# Editing a nanobody against a Spirochaetota cupin

A proline in a histidine-proline-threonine loop is the landmark of this site on a cupin type-2 domain-containing protein from Spirochaetota. The binder was a 124-residue nanobody. Every structure and binding outcome here was computed, and nothing was measured.

Target: MDYSINENDVPWTPHPTGLDGVEMKKLRSKENGTFQESIALVKIERGALVPSHIHQKEDDNLYILAGSGKMKVADKLYELKKGVQITVPAGIQHEIFDITEELLIYDVFAPGTF

Starting nanobody: QVKLEESGGGSVQTGGSLRLTCAASGRTSSLAAMGWFRQAPGKEREFVSGIIFDFSIIGYADSVKGRFTISRDNAKNTVDLQMNSLKPEDTAIYYCAALTKERWFENADKYDYWGQGTQVTVSS

A model of the two together, with the target as the first chain:
Amino acid sequence: MDYSINENDVPWTPHPTGLDGVEMKKLRSKENGTFQESIALVKIERGALVPSHIHQKEDDNLYILAGSGKMKVADKLYELKKGVQITVPAGIQHEIFDITEELLIYDVFAPGTF
Amino acid sequence: QVKLEESGGGSVQTGGSLRLTCAASGRTSSLAAMGWFRQAPGKEREFVSGIIFDFSIIGYADSVKGRFTISRDNAKNTVDLQMNSLKPEDTAIYYCAALTKERWFENADKYDYWGQGTQVTVSS
Repeated sequence: MDYSINENDVPWTPHPTGLDGVEMKKLRSKENGTFQESIALVKIERGALVPSHIHQKEDDNLYILAGSGKMKVADKLYELKKGVQITVPAGIQHEIFDITEELLIYDVFAPGTF
Repeated sequence: QVKLEESGGGSVQTGGSLRLTCAASGRTSSLAAMGWFRQAPGKEREFVSGIIFDFSIIGYADSVKGRFTISRDNAKNTVDLQMNSLKPEDTAIYYCAALTKERWFENADKYDYWGQGTQVTVSS
């Protein structure tokens, strides 16, 4: 088991939701022995939309590494920019929109989902 | 292949509730998502609710948010739609559908399998 991974060794792939302009890198998953959480980088293009949805079982923890956009969580609106951290609890509706600069997100799901 | 069978349709008065169930059989391990669509007389088939399995992602059409709840029983290969606070506008044939590819669940044209539909009628 290798306890370290370099993202440069992990390819960008289309996001499993099939959303246009959304890609991910799986850093930690069940495939490399991580079961209590799932860890990815997510890249969302300028002008893309992540429509309103919930995760039934998982908290979705986002840390914004780069870019600009907006996020609605329940009835609250947040500006996304470098350094912003958002936790979306399981069952809470959220949407990402108004992406004016490509977003790069460090994304952790707990419990593990991939 | 995959076969989808809907149940639970019927007639209720405004404000009533119904629970629809979609049972999937056959090669169900190939499924990535399931959804509910509906078609009122003279209208296009429209998205109601969907679930993408691997991320437990659930979505609802704006017209049903807060009133309808989709749920999945993985052990039984069923997806339920609990419909509360029903309105005459909810009158339609409700169709279950399934996807074999991971993709966003709102576009009816992308679905691989369809059920026969179950009638829901809401009287005033």

Numbering runs sequentially along each chain, and residues are the nanobody's unless marked as the target's. Initially, F55 of CDR2 sat among target H15, P16, M24, T113 and F114, while S56 and I58 paired backbones with target Q56 and I54. In CDR3, E102 touched target P16 and W104 lay against target T17, L19, P51 and H53. Each round edited the best design so far, called the template.

## The CDR2 and CDR3 footprint

In round 1, the interaction made by D54→A/S56→A/W104→M was predicted to lose a great deal of strength against the template. No reliable pose emerged. D54 had only grazed target T113, whereas W104 had covered a broad patch, so losing the indole is a plausible but unisolated cause.

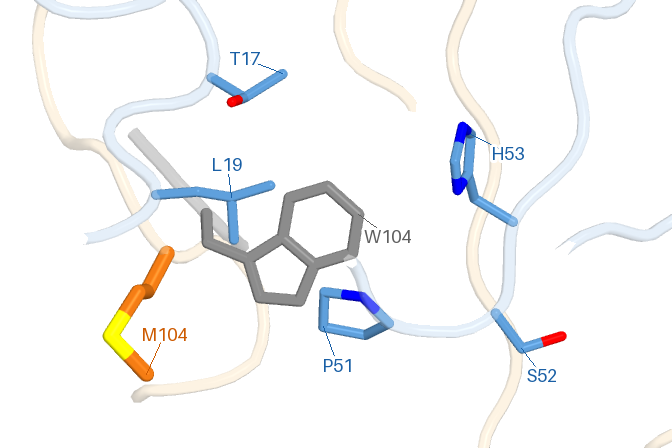
W104→M is laid onto the earlier pose near target T17, L19, P51 and H53, with the old side chain gray, the new orange and target residues blue. Only one of the repeated predictions is pictured each time, with dashes for its possible hydrogen bonds; the text counts only contacts that most of the models share.

Round 2's I52→T/D54→Y/I58→W variant was modelled as binding far less tightly than the template. I52 had rested on target T17, and I58 on target I54 and Q56. The variant could not be placed reliably, so contacts cannot apportion blame.

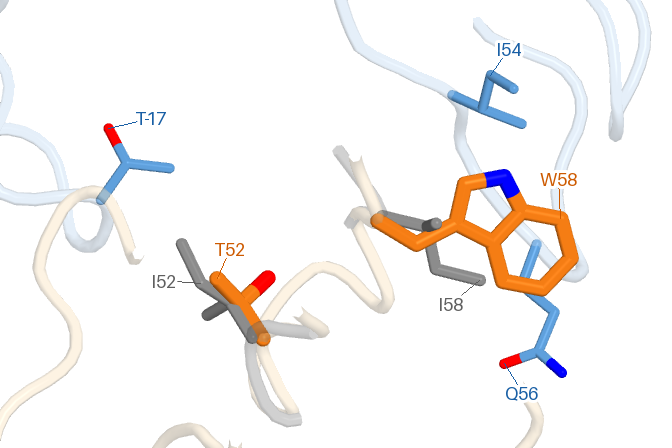
I58→W and I52→T are shown with target T17, I54 and Q56.

## Around target P16 and Q56

For E102→D in round 3, expected binding was on par with the template's. The shorter acid still touched target P16, suggesting that glutamate's extra methylene added little. E102 stayed.

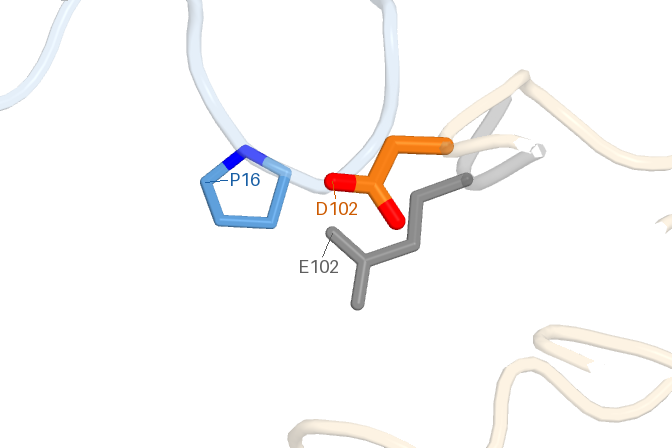
E102→D is shown beside target P16.

Following F55→M in round 4, predicted binding was enhanced, and this became the template. Methionine retained target H15, P16, T113 and F114, exchanged packing with target M24 for H55 and F109, and added a backbone hydrogen bond to target T113. A flexible hydrophobic chain may fit this pocket better than a rigid ring.

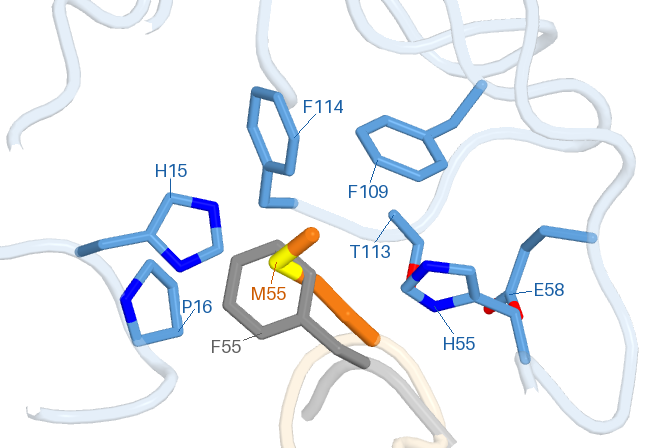
F55→M is shown among target H15, P16, H55, F109, T113 and F114.

With S56→T in round 5, the modelled interaction kept the template's strength. Both residues paired backbones with target Q56 and hydrogen-bonded to target E58. The added methyl found no new partner, and serine stayed.

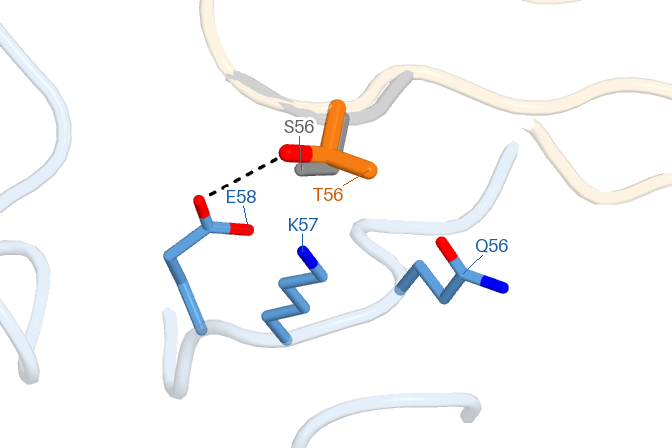
S56→T is shown with target Q56, K57 and E58.

Round 6's D54→E/E102→Y variant was predicted to bind more tightly and became the template. Both positions had touched only target P16. The longer E54 also reached target F114 and formed a salt bridge with target K26, while the tyrosine spread along target P14, H15 and P16. Aromatic rings stack well on proline, but neither edit was tested alone.

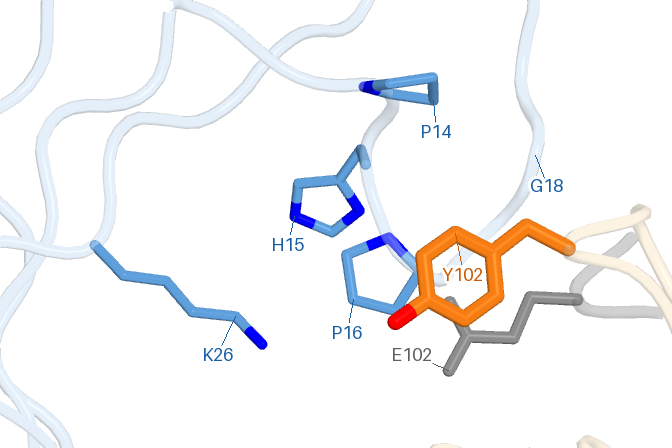
E102→Y is shown with target P14, H15 and P16.

For S56→W/I57→N/Y102→G in round 7, expected binding was far weaker than the template's, with no dependable pose. The edits put bulk beside target Q56, made the contact with target H53 and H55 polar, and removed the ring from the proline loop. Any of these could have hurt.

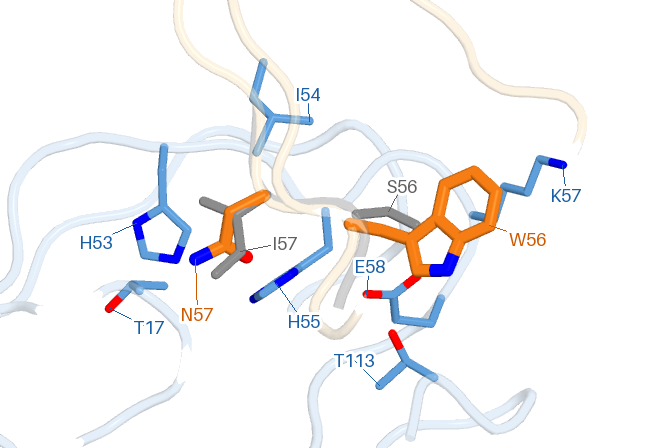
S56→W and I57→N are shown near target H53, H55, K57 and E58.

Following E54→L/Y102→F in round 8, computed binding was essentially unaltered, and the template stayed. Leucine kept target P16 and F114 without the salt bridge, phenylalanine touched only target P16, and M55 picked up target M24. The salt bridge and tyrosine hydroxyl therefore looked dispensable, at least in this combination.

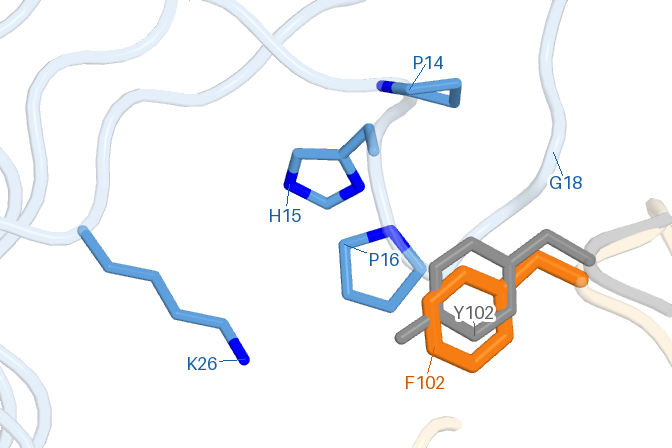
Y102→F is shown with target P14, H15 and P16.

The interaction made by R103→G in round 9 was predicted to match the template's strength. Arginine and glycine alike only brushed target P16, T17 and G18, so there was apparently little to lose. The edit was not kept.

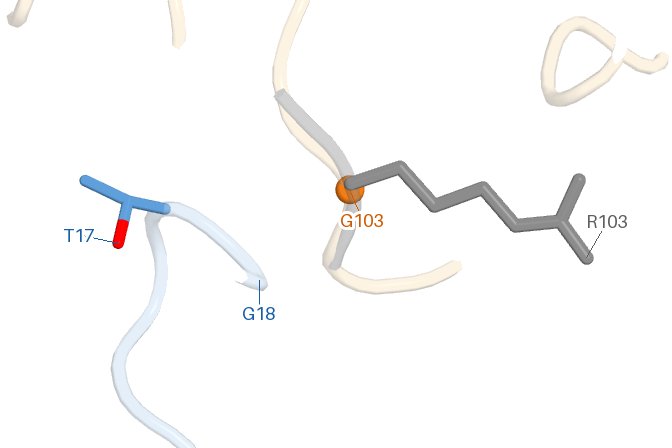
R103→G is shown beside target T17 and G18.

## The target's I54–E58 stretch and L19 patch

Round 10's I51→H/S56→D/R103→Q variant was modelled as binding more tightly, and all three edits entered the template. D56 traded serine's hydrogen bonds for ones to the backbone of target Q56 and K57, despite the like charge of target E58 nearby. Carboxylates suit backbone NH groups, and H51 and Q103 made little contact, so D56 is the likeliest contributor, though it was not isolated. Elsewhere, framework K65 met target Q93, and M55 gained target M24 while losing its bond to target T113.

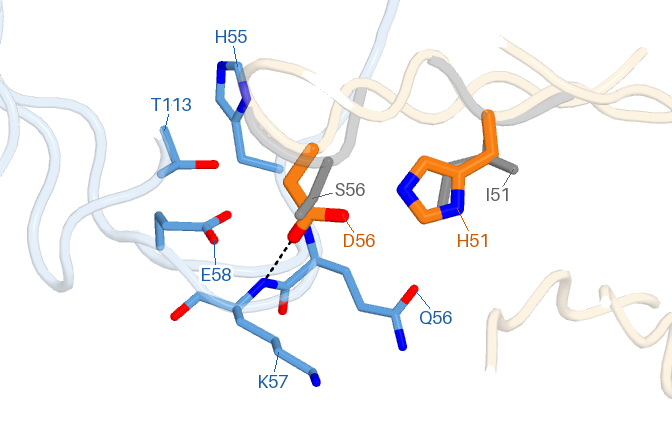
S56→D and I51→H are shown with target Q56, K57 and E58.

For D56→E/I58→K in round 11, expected binding was weaker than the template's. E56 paired backbones with target Q56 but lost the bond to target K57. K58 preserved isoleucine's contacts with target I54 and Q56, which points tentatively to position 56.

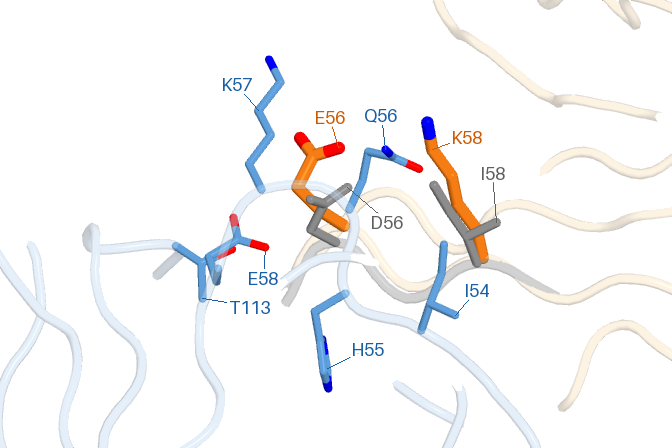
D56→E and I58→K are shown with target I54, Q56, K57 and E58.

Following W104→L in round 12, predicted binding was sharply reduced. Leucine held the backbone bond to target T17 and still touched target L19, but no longer lay against target T17 or P51. I58 also lost its packing with target I54. Leucine was probably too small to span the patch.

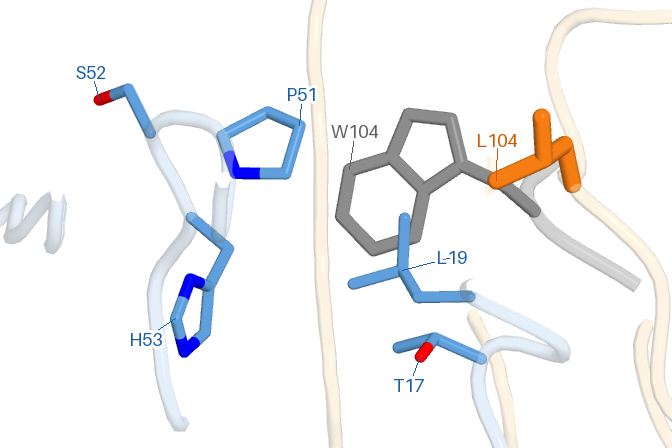
W104→L is shown with target T17, L19 and P51.

## The target's F109 pocket and neighbouring surfaces

With M55→G/Y102→D in round 13, the modelled interaction lost strength against the template. Glycine vacated the pocket, keeping only the backbone bond to target H55, and D102 retained only target P16. Both edits removed packing, so both may have contributed.

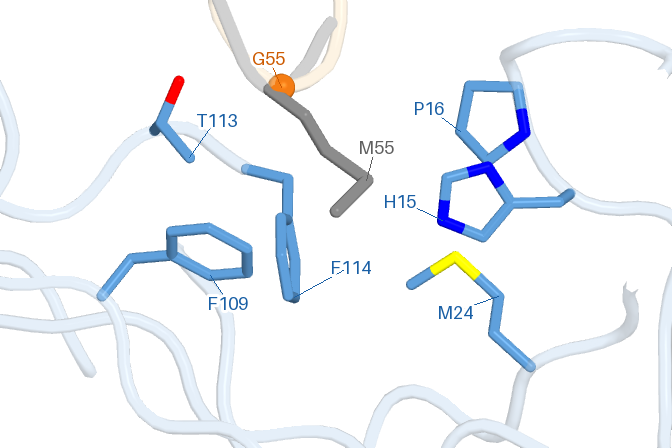
M55→G is shown among target H15, P16, M24, F109, T113 and F114.

Taken alone, W104→F in round 14 was predicted to bind less tightly than the template. Phenylalanine preserved the contacts with target T17, L19 and P51, while K65 left target Q93 and Y60 met target I54. The loss was milder than with leucine, suggesting that a broad aromatic face matters here.

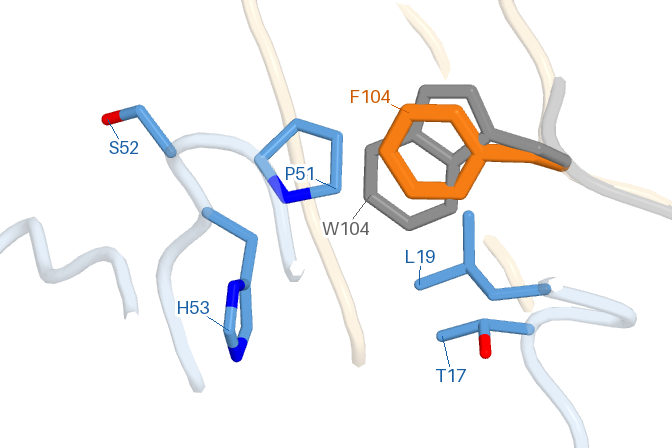
W104→F is shown with target T17, L19 and P51.

For D56→E in round 15, expected binding was weaker than the template's. Glutamate remained near the negative target E58 but, as in round 11, lost the bond to target K57, and I52 slipped off target P16. One extra methylene probably carried the carboxylate past its backbone partners.

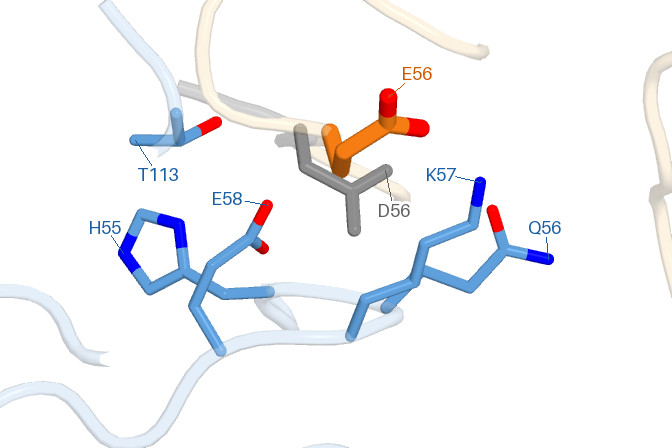
D56→E is shown with target Q56, K57 and E58.

Following M55→R/Q103→K in round 16, computed binding was greatly reduced. Arginine formed a salt bridge with target E58 but abandoned all of the pocket except target T113, and E54 lost its bridge to target K26. Position 103 remained peripheral, so the likelier problem was a charge where hydrophobic packing had been.

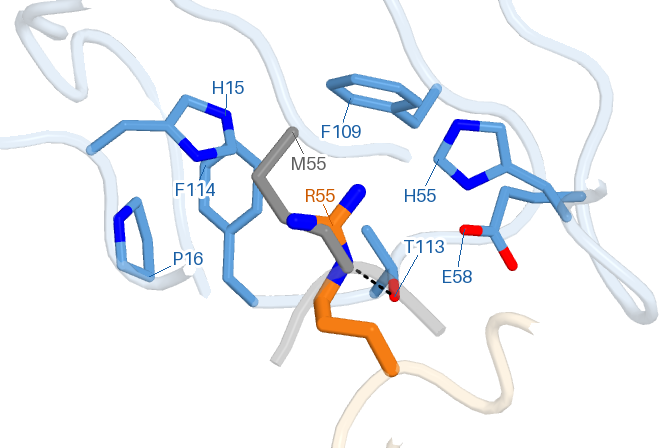
M55→R is shown with target E58, F109, T113 and F114.

In round 17, the interaction made by I52→V/I57→L/Y102→M was predicted to fall far below the template's strength. Valine only grazed target P16, where isoleucine had rested on target P16 and T17, and M102 lost target P14 and H15. L57 kept target H53 and added target T17 and H55, which apparently could not offset the thinner coverage of the proline loop.

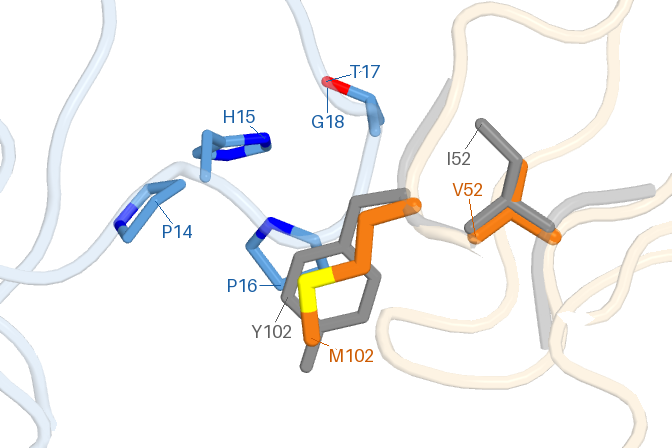
Y102→M and I52→V are shown with target P14, H15, P16 and T17.

Taken alone, M55→H in round 18 was modelled as binding less tightly than the template. Histidine touched the same pocket residues and added a backbone bond to target T113, so the contacts do not explain the loss. Burying a polar ring may have been costly.

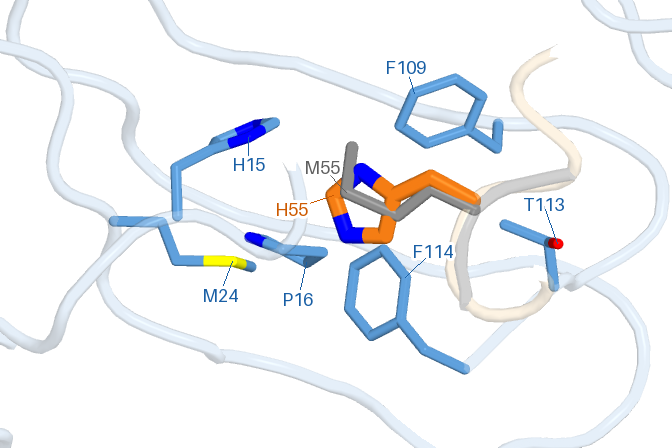
M55→H is shown among target H15, P16, M24, F109, T113 and F114.

For I58→M in round 19, expected binding was on par with the template's, and isoleucine stayed. Methionine reproduced the backbone pairing with target I54 and the packing against target I54 and Q56, suggesting some tolerance for side-chain shape.

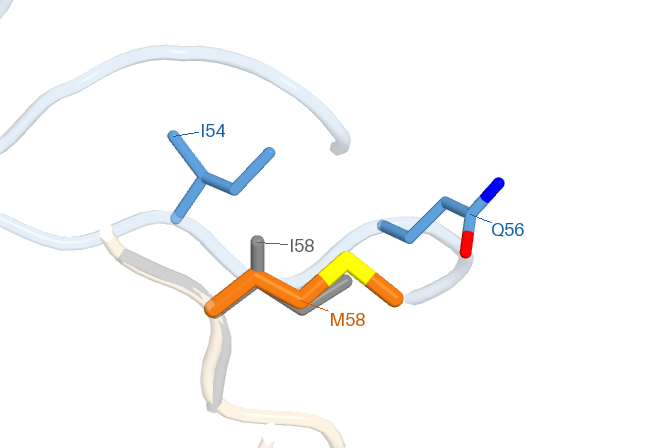
I58→M is shown with target I54 and Q56.

## The whole interface

The best design came from round 10 and carried I51→H/D54→E/F55→M/S56→D/E102→Y/R103→Q. It was predicted to bind far better than the starting nanobody, with a confidently modelled interface.

Final nanobody: QVKLEESGGGSVQTGGSLRLTCAASGRTSSLAAMGWFRQAPGKEREFVSGHIFEMDIIGYADSVKGRFTISRDNAKNTVDLQMNSLKPEDTAIYYCAALTKYQWFENADKYDYWGQGTQVTVSS

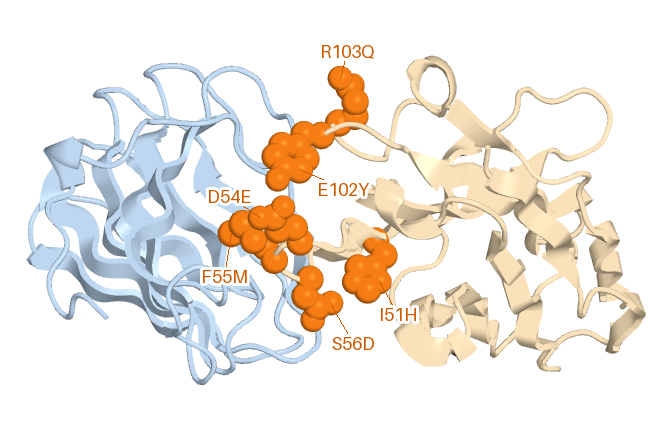
The final complex is shown with the target pale blue, the nanobody pale orange and side chains that differ from the start as orange spheres.

The predictions favor a flexible hydrophobic methionine at binder position 55 for the pocket around target F109, a short aspartate at 56 for the backbone of target Q56 and K57, and tryptophan at 104 across target T17, L19 and P51. Less certainly, since the evidence came from combined edits, they favor surrounding target P16 with isoleucine at 52, glutamate or leucine at 54, and an aromatic ring at 102. Position 58 paired with the target's strand as either isoleucine or methionine, and 103 appeared permissive.

They argue against emptying the pocket or putting a polar or charged side chain at 55, lengthening the acid at 56, and shrinking the side chain at 104.